Student: The target is a KorB domain, with this sequence: MLSPFGKVIRSARIQTSTTLTQLANFLNVSVSFLSAVENGRKPVPSTWRGKAEEFFSQHGLKADFSKEIALSSKQINLDGLPTQTANVLSRVSAVNFQRLSDDRVKEFLEALDKLEKEQNK

The starting design is a 69-residue minibinder: SSAAEEEARELELEYRVSKADFEELQEERRRRKAAGEDDDEEIDLFVAFAEETVKNVEKRYLEALRKAQ

Co-folded model of the target and the binder:
């Protein structure tokens, strides 16, 4: 079963016609280790943030895997983030999303999607 | 139809990548056996997953080709 990271990496590899070996070599890991990470059997190394995007950029695909890495590892690394970004994430973590209706959570996520698209213009 | 033709092209790419992944995992398994490193059951699992994926994608690809006719 593919993890959130595994799903997006597989989609990116299909789009760029790249293989497990090509990506594993770039990340300096074995094919089996990369496969294990893609299938959710091993955690996504935090050092892969930026490196996976670099690999696919070299193959003609501009992508951002930050969300999928966070979901697959169940954590967000605040190191290296601008102070404003870290403060926003801290405020979000104080929200009890389980007490919000599904519609309110969806509205929040849609607002984030809109902001993300505006930044990529 | 144009939508069926686009789906078929996307599935052809997926099939090629899936087949390459399967072949590469088989090669890794063969290499480990030859080197005496055959103590990791996970490689057999991932070879099986990759094979099932190739079969699934092939089926979907053939269906997309029929729709495109």
């Amino acid at each position: 079963m593919l993890s959130p990271f595994g799903k997006v990496i597989r989609s990116a590899r299909i789009q760029t016609s790249t293989t497990l070996t090509q990506l594993a070599n770039f990340l300096n890991v074995s094919v089996s280790f990369l496969s294990a990470v893609e299938n959710g059997r091993k955690p996504v190394p935090s050092t892969w943030r930026g490196k996976a995007e670099e690999f696919f950029s070299q193959h003609g695909l501009k992508a951002d895997f930050s969300k999928e890495i966070a979901l697959s590892s169940k954590q967000i690394n605040l190191d290296g983030l601008p102070t404003q970004t870290a403060n926003v994430l801290s405020r979000v973590s104080a929200v009890n999303f389980q007490r919000l209706s599904d519609d309110r959570v969806k509205e929040f996520l849609e607002a984030l999607d809109k902001l993300e698209k505006e930044q990529n213009k | 139809s144009s939508a069926a033709e686009e789906e078929a092209r996307e599935l052809e790419l997926e099939y090629r990548v899936s087949k390459a992944d399967f072949e590469e995992l088989q090669e890794e398994r063969r290499r480990r056996k030859a080197a005496g490193e055959d103590d990791d059951e996970e490689i057999d699992l991932f070879v099986a997953f990759a094979e099932e994926t190739v079969k699934n994608v092939e089926k979907r690809y053939l269906e997309a080709l029929r729709k495109a006719q």

What is the site like?

Tutor: It is mostly helical. The target offers positive charges at Arg10, Arg13 and Arg41, nonpolar surface at Ile14, Leu20, Val31 and Ala36, and several serines and threonines. All structures and effects here come from computer predictions of the interface, not from measurements.

Student: Binder Glu28 grazes target Ser32. After Glu28→Asp, how well does this design bind?

Tutor: Probably about as well as before, so the starting design remains the incumbent, our best so far and the base for the next mutation. The shorter acid still grazes target Ser32, which may be why little changes.

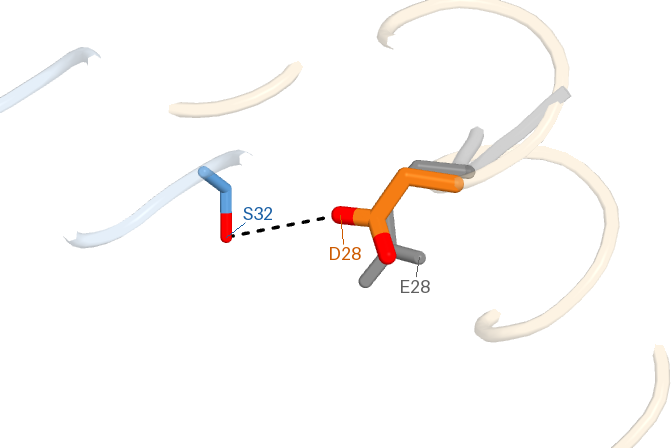
Glu28→Asp beside target Ser32, with the old side chain gray, the new one orange and target residues blue. The close-ups each come from a single predicted structure, whose polar contacts are dashed; the text goes by what most predictions agree on, which may be fewer bonds.

Student: Binder Ile43 also just reaches target Ser32. Does Ile43→Ala undermine what the incumbent does well?

Tutor: No, it is predicted to keep pace, and the incumbent stays. Alanine has no lasting target contact. Elsewhere, gains and losses may cancel: binder Leu25 meets target Ser32, for example, while binder Glu14 leaves target Ile14.

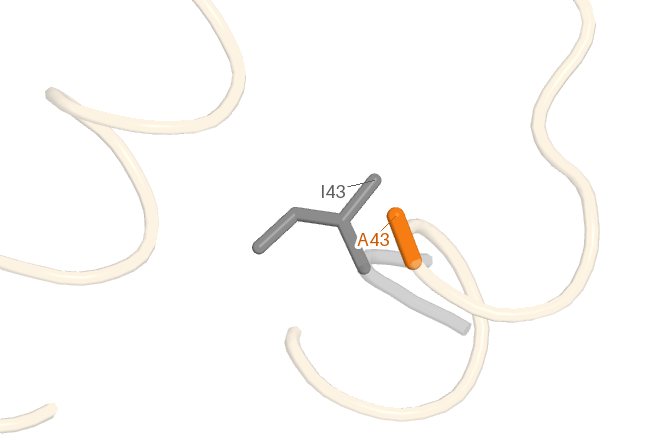
Ile43→Ala, with the old binder laid onto the new pose and no target residue near enough to draw.

Student: Binder Leu25 rests against target Leu20 and Val31. How does Leu25→Lys compare with the incumbent?

Tutor: It is predicted to bind more weakly and is dropped. Its placement is uncertain, but a charged group likely suits that nonpolar patch poorly.

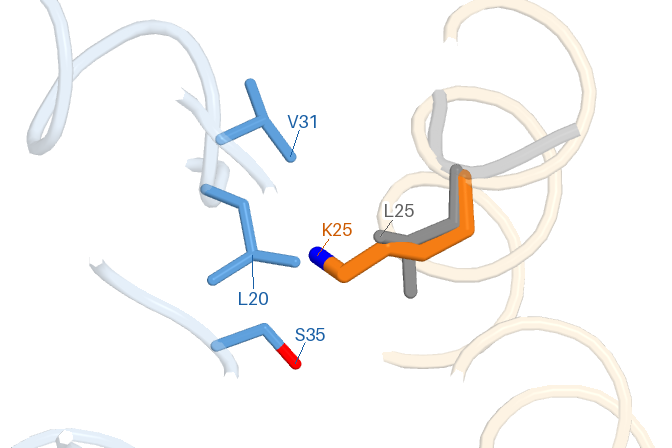
Leu25→Lys laid onto the earlier design's pose, with target Leu20, Val31 and Ser35.

Student: Binder Leu13 brushes target Ile14 and Ser17. Is it true that Leu13→Lys would impair recognition?

Tutor: Not true; predicted recognition improves, and this becomes the incumbent. Lysine only brushes target Ile14 and Gln15, so the contacts don't explain the gain.

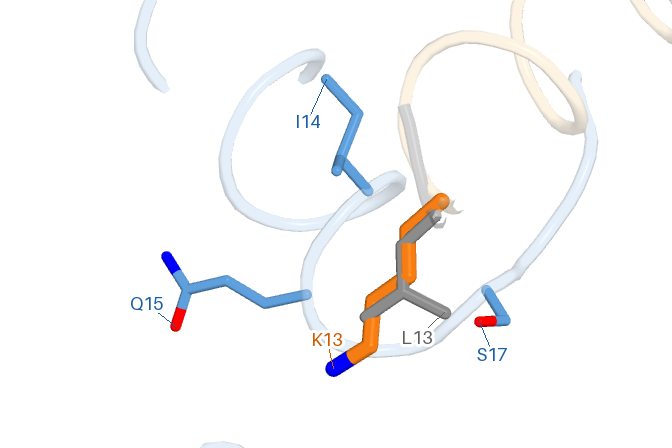
Leu13→Lys near target Ile14, Gln15 and Ser17.

Student: In this incumbent, binder Leu25 lies against target Leu20, Val31 and Ser35. How well does it bind after Leu25→Arg?

Tutor: Probably far less well, so leucine stays. No reliable arrangement emerges. Arginine is long and charged, and burying it against nonpolar side chains presumably costs too much.

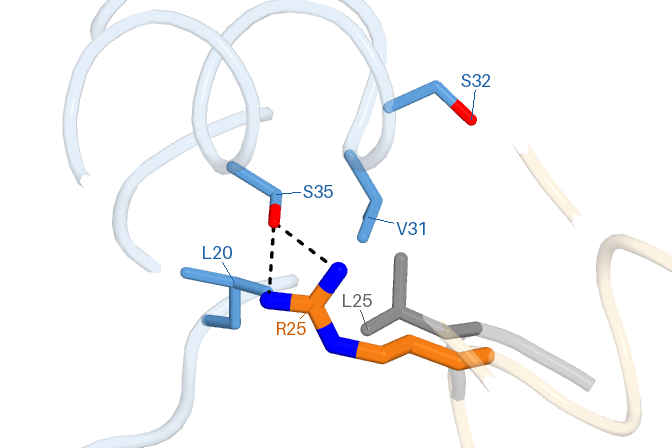
Leu25→Arg with target Leu20, Val31, Ser32 and Ser35.

Student: Binder Glu10 has no consistent contact with the target. Does Glu10→Phe undermine the incumbent?

Tutor: No, it keeps pace in the prediction, and is not adopted. The ring lies on target Ile14, and binder Val17 gains contact with target Ser17. That extra packing may be too peripheral to matter.

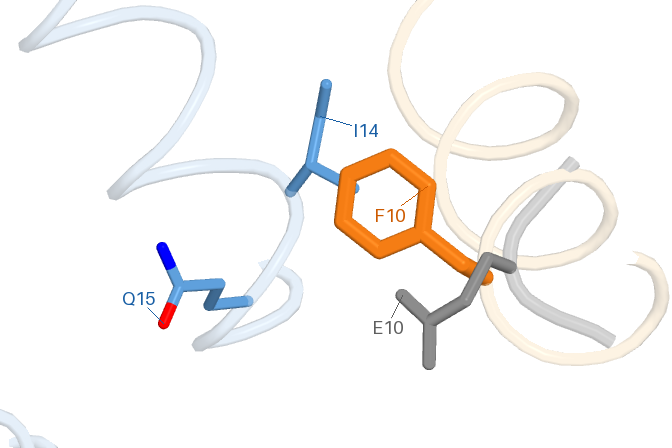
Glu10→Phe near target Ile14 and Gln15.

Student: Binder Leu45 skims target Arg41. How does the Leu45→Glu design bind by comparison?

Tutor: It is expected to bind much as the incumbent does, so leucine remains. Glutamate forms a salt bridge with target Arg41, but such pairs often gain little because water already solvates both charges well. That may apply here.

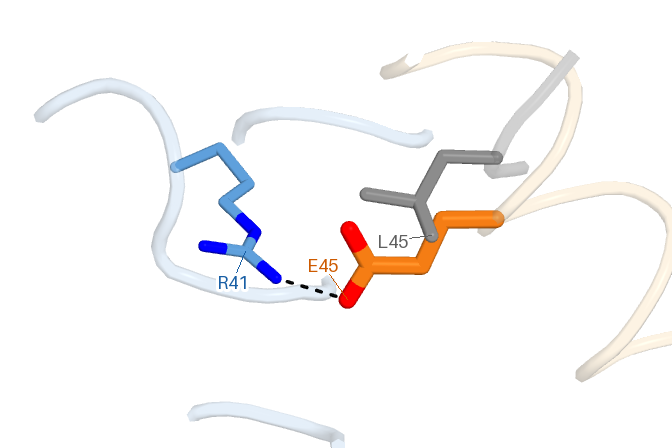
Leu45→Glu beside target Arg41.

Student: Take binder Leu25 again, on target Leu20, Val31 and Ser35. Leu25→Asn would impair recognition: true?

Tutor: True, predicted recognition suffers greatly, and the mutation is discarded. The binder has no dependable placement. Asparagine is neutral, so charge cannot be the whole problem; losing leucine's hydrophobic packing would account for lysine, arginine and asparagine alike.

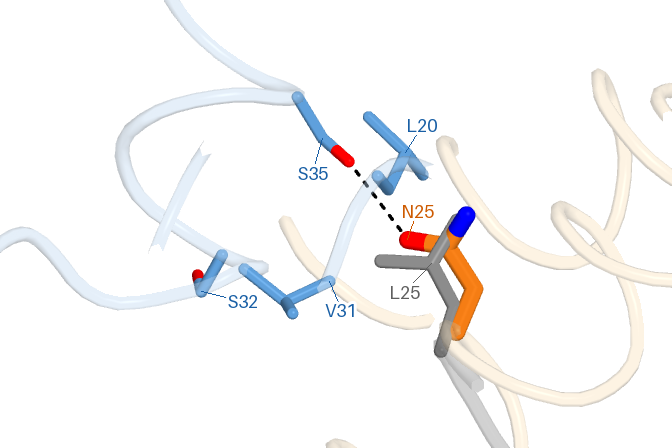
Leu25→Asn with target Leu20, Val31, Ser32 and Ser35.

Student: Binder Arg32 lightly contacts target Ser30 and Ser32. After Arg32→Lys, how good is binding?

Tutor: Probably about the same, and the incumbent holds. Lysine hydrogen-bonds to target Ser32, while binder Ile43 loses its packing against that serine. The charge is conserved, and the small changes may offset each other.

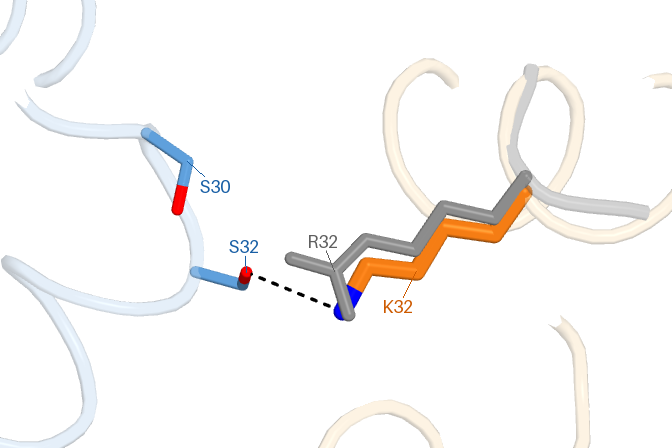
Arg32→Lys near target Ser30 and Ser32.

Student: Binder Asp21 forms salt bridges with target Arg10 and Arg13 and sits against target Leu20. Does Asp21→Glu undermine the incumbent?

Tutor: Yes, predicted binding weakens, so aspartate stays. The new geometry is too uncertain to read. Since the charge is unchanged, the likely issue is reach: an extra methylene could push the carboxylate out of position.

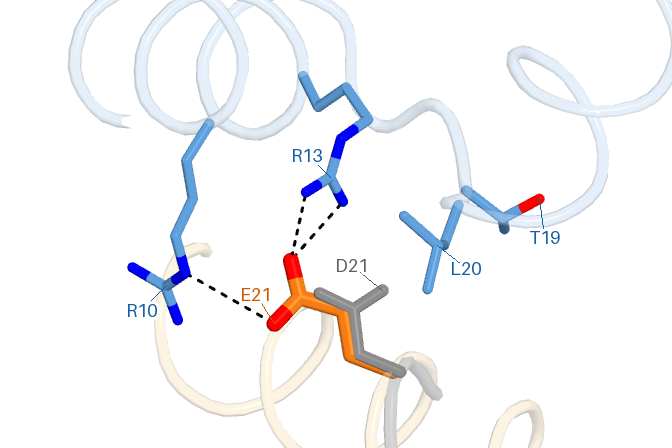
Asp21→Glu with target Arg10, Arg13, Thr19 and Leu20.

Student: Binder Glu28 now grazes target Ser30 and Ser32. How does Glu28→Met compare?

Tutor: Its modelled binding is weaker, and it is set aside. There is no trustworthy pose to inspect. Aspartate is tolerated here and methionine is not, which suggests that a polar, perhaps acidic, group suits the target's serine hydroxyls.

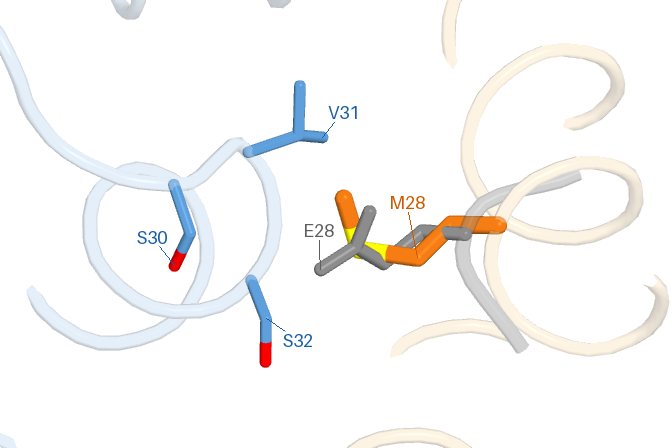
Glu28→Met near target Ser30, Val31 and Ser32.

Student: Binder Glu24 hydrogen-bonds to target Thr19 and Thr21 and to the backbone of target Leu20 and Thr21, and also leans on Thr21. Would Glu24→Gly impair recognition?

Tutor: No, recognition is predicted to improve, and Gly24 joins Lys13 in the incumbent. Glycine only skims target Thr21 and Val31. However, binder Val17 now meets target Ser17, binder Ala20 rests on target Thr19, and binder Asp21 hydrogen-bonds to the backbone of target Leu20. Removing the side chain may let the helix settle closer, outweighing the lost bonds.

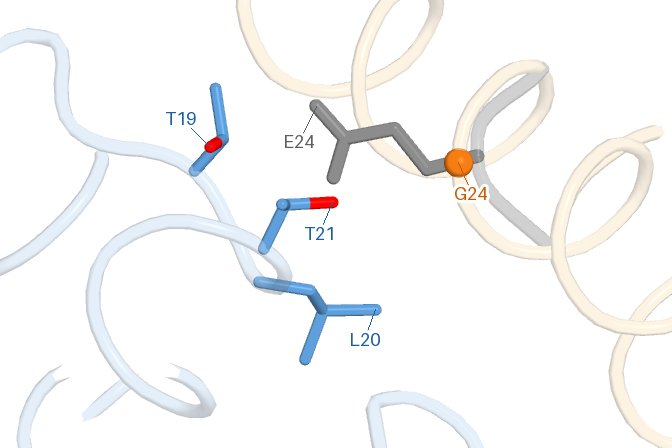
Glu24→Gly beside target Thr19, Leu20 and Thr21.

Student: Binder Lys13 brushes target Ile14, Gln15 and Ser17. How well does the design bind after Lys13→Tyr?

Tutor: Probably much less well, so lysine is retained. Tyrosine just reaches target Ile14, and binder Arg32 gains a hydrogen bond to target Ser32. These modest differences don't account for so large a loss.

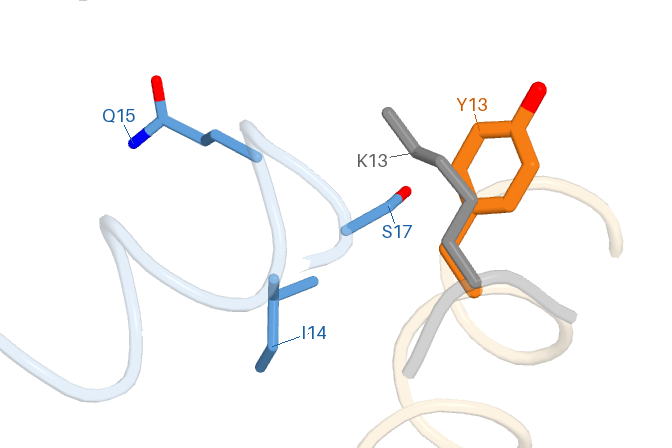
Lys13→Tyr near target Ile14, Gln15 and Ser17.

Student: Binder Val17 sits against target Ile14 and Ser17. Does Val17→Ile undermine what already works?

Tutor: No, computed binding holds level, and valine stays. Isoleucine contacts target Ser17 and Thr18, while binder Phe49 picks up target Asn39. The added carbon seems to shift the packing without improving it.

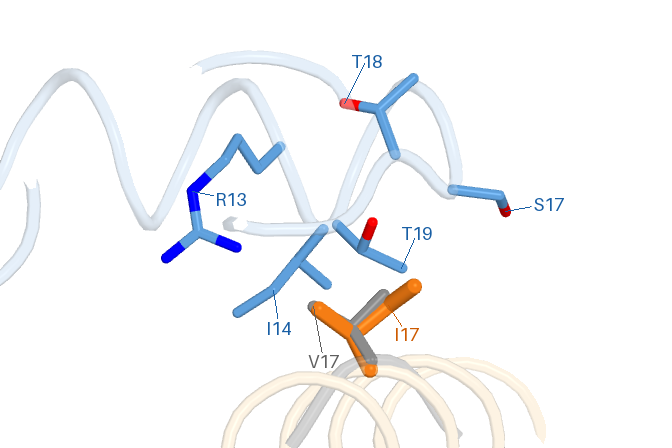
Val17→Ile with target Arg13, Ile14, Ser17, Thr18 and Thr19.

Student: Binder Ser18 hydrogen-bonds to target Arg10. How does Ser18→Ala bind relative to the incumbent?

Tutor: About equally in the prediction, so it is not carried forward. Alanine makes no stable target contact, and binder Phe49 again picks up target Asn39. The serine's hydrogen bond appears dispensable.

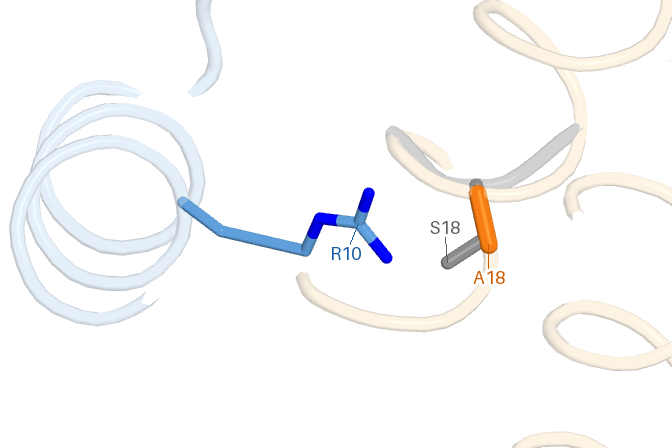
Ser18→Ala beside target Arg10.

Student: Binder Lys13 still lightly contacts target Ile14, Gln15 and Ser17. Suppose I say Lys13→Glu would impair recognition. True?

Tutor: True, according to the prediction, and lysine remains. Glutamate packs against target Ile14 and Ser17 and hydrogen-bonds to that serine, so closer contact is no guarantee. Lysine may better balance the binder's own acidic helix than leucine, tyrosine or glutamate, though that leaves the size of tyrosine's loss unexplained.

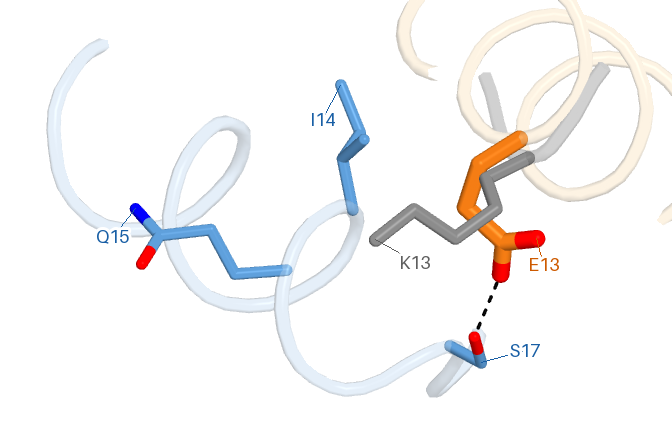
Lys13→Glu near target Ile14, Gln15 and Ser17.

Student: On the binder's second helix, Phe46 covers target Ser35, Ala36, Asn39 and Arg41. After Phe46→Met, how well does it bind?

Tutor: Probably better than before, making this the incumbent. Methionine keeps contact with target Ser35 and Ala36. Binder Leu25 gains packing against target Ser32 and Ser35, and binder Glu28 hydrogen-bonds to target Ser32. A slimmer, flexible side chain may let the neighboring helix seat more snugly.

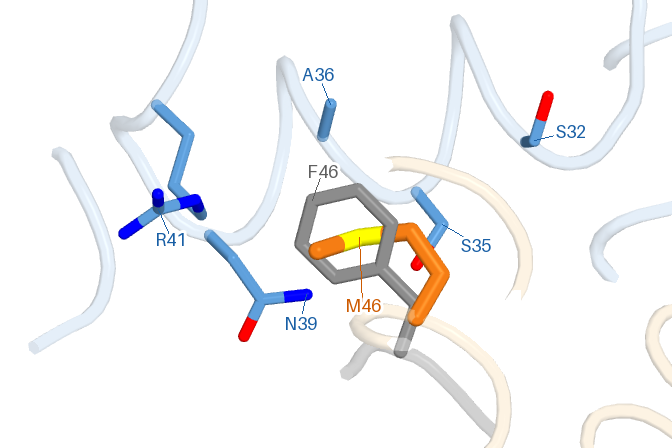
Phe46→Met with target Ser32, Ser35, Ala36, Asn39 and Arg41.

Student: Binder Phe49 now rests on target Asn39. Does Phe49→Ile undermine the incumbent?

Tutor: No, it is expected to keep pace, and phenylalanine stays. Isoleucine scarcely reaches target Asn39, suggesting that this contact contributes little.

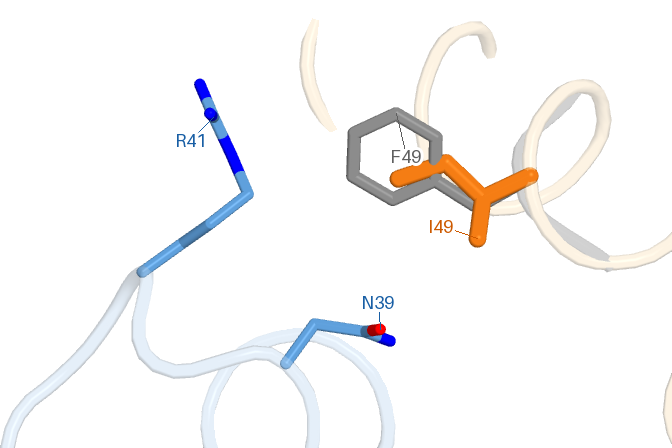
Phe49→Ile near target Asn39 and Arg41.

Student: Which design is best overall?

Tutor: Leu13→Lys + Glu24→Gly + Phe46→Met. Its modelled interface is confident, and it is predicted to bind far better than the start. Its sequence is: SSAAEEEARELEKEYRVSKADFEGLQEERRRRKAAGEDDDEEIDLMVAFAEETVKNVEKRYLEALRKAQ

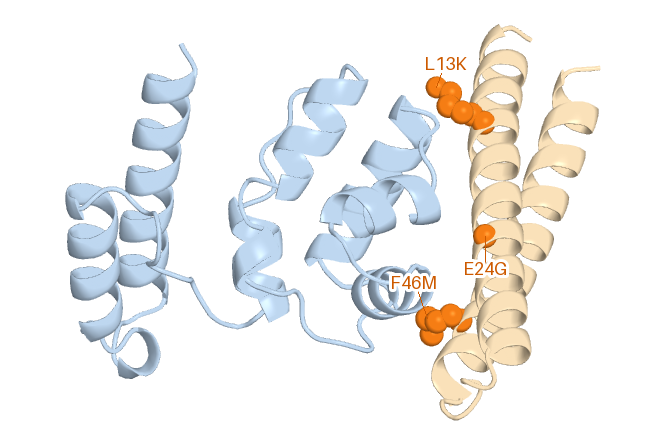
The whole final complex, with the target pale blue, the binder pale orange and the side chains that differ from the start as orange spheres.

Student: So what does this target want from a binder?

Tutor: The predictions favor two anchors on the binder's first helix: hydrophobic Leu25 against target Leu20 and Val31, and the short acid Asp21 beside target Arg13 and the Leu20 backbone. Around them, they favor glycine over glutamate at binder position 24, flexible methionine over phenylalanine at 46, an acid at 28 near target Ser32, and lysine at 13. Binder positions 10, 17, 18, 32, 43, 45 and 49 each tolerate the one substitution tried, and an added salt bridge or hydrogen bond need not help. On the binder, the predictions argue against charged or polar residues at 25, a longer acid at 21, methionine at 28, and tyrosine or glutamate at 13.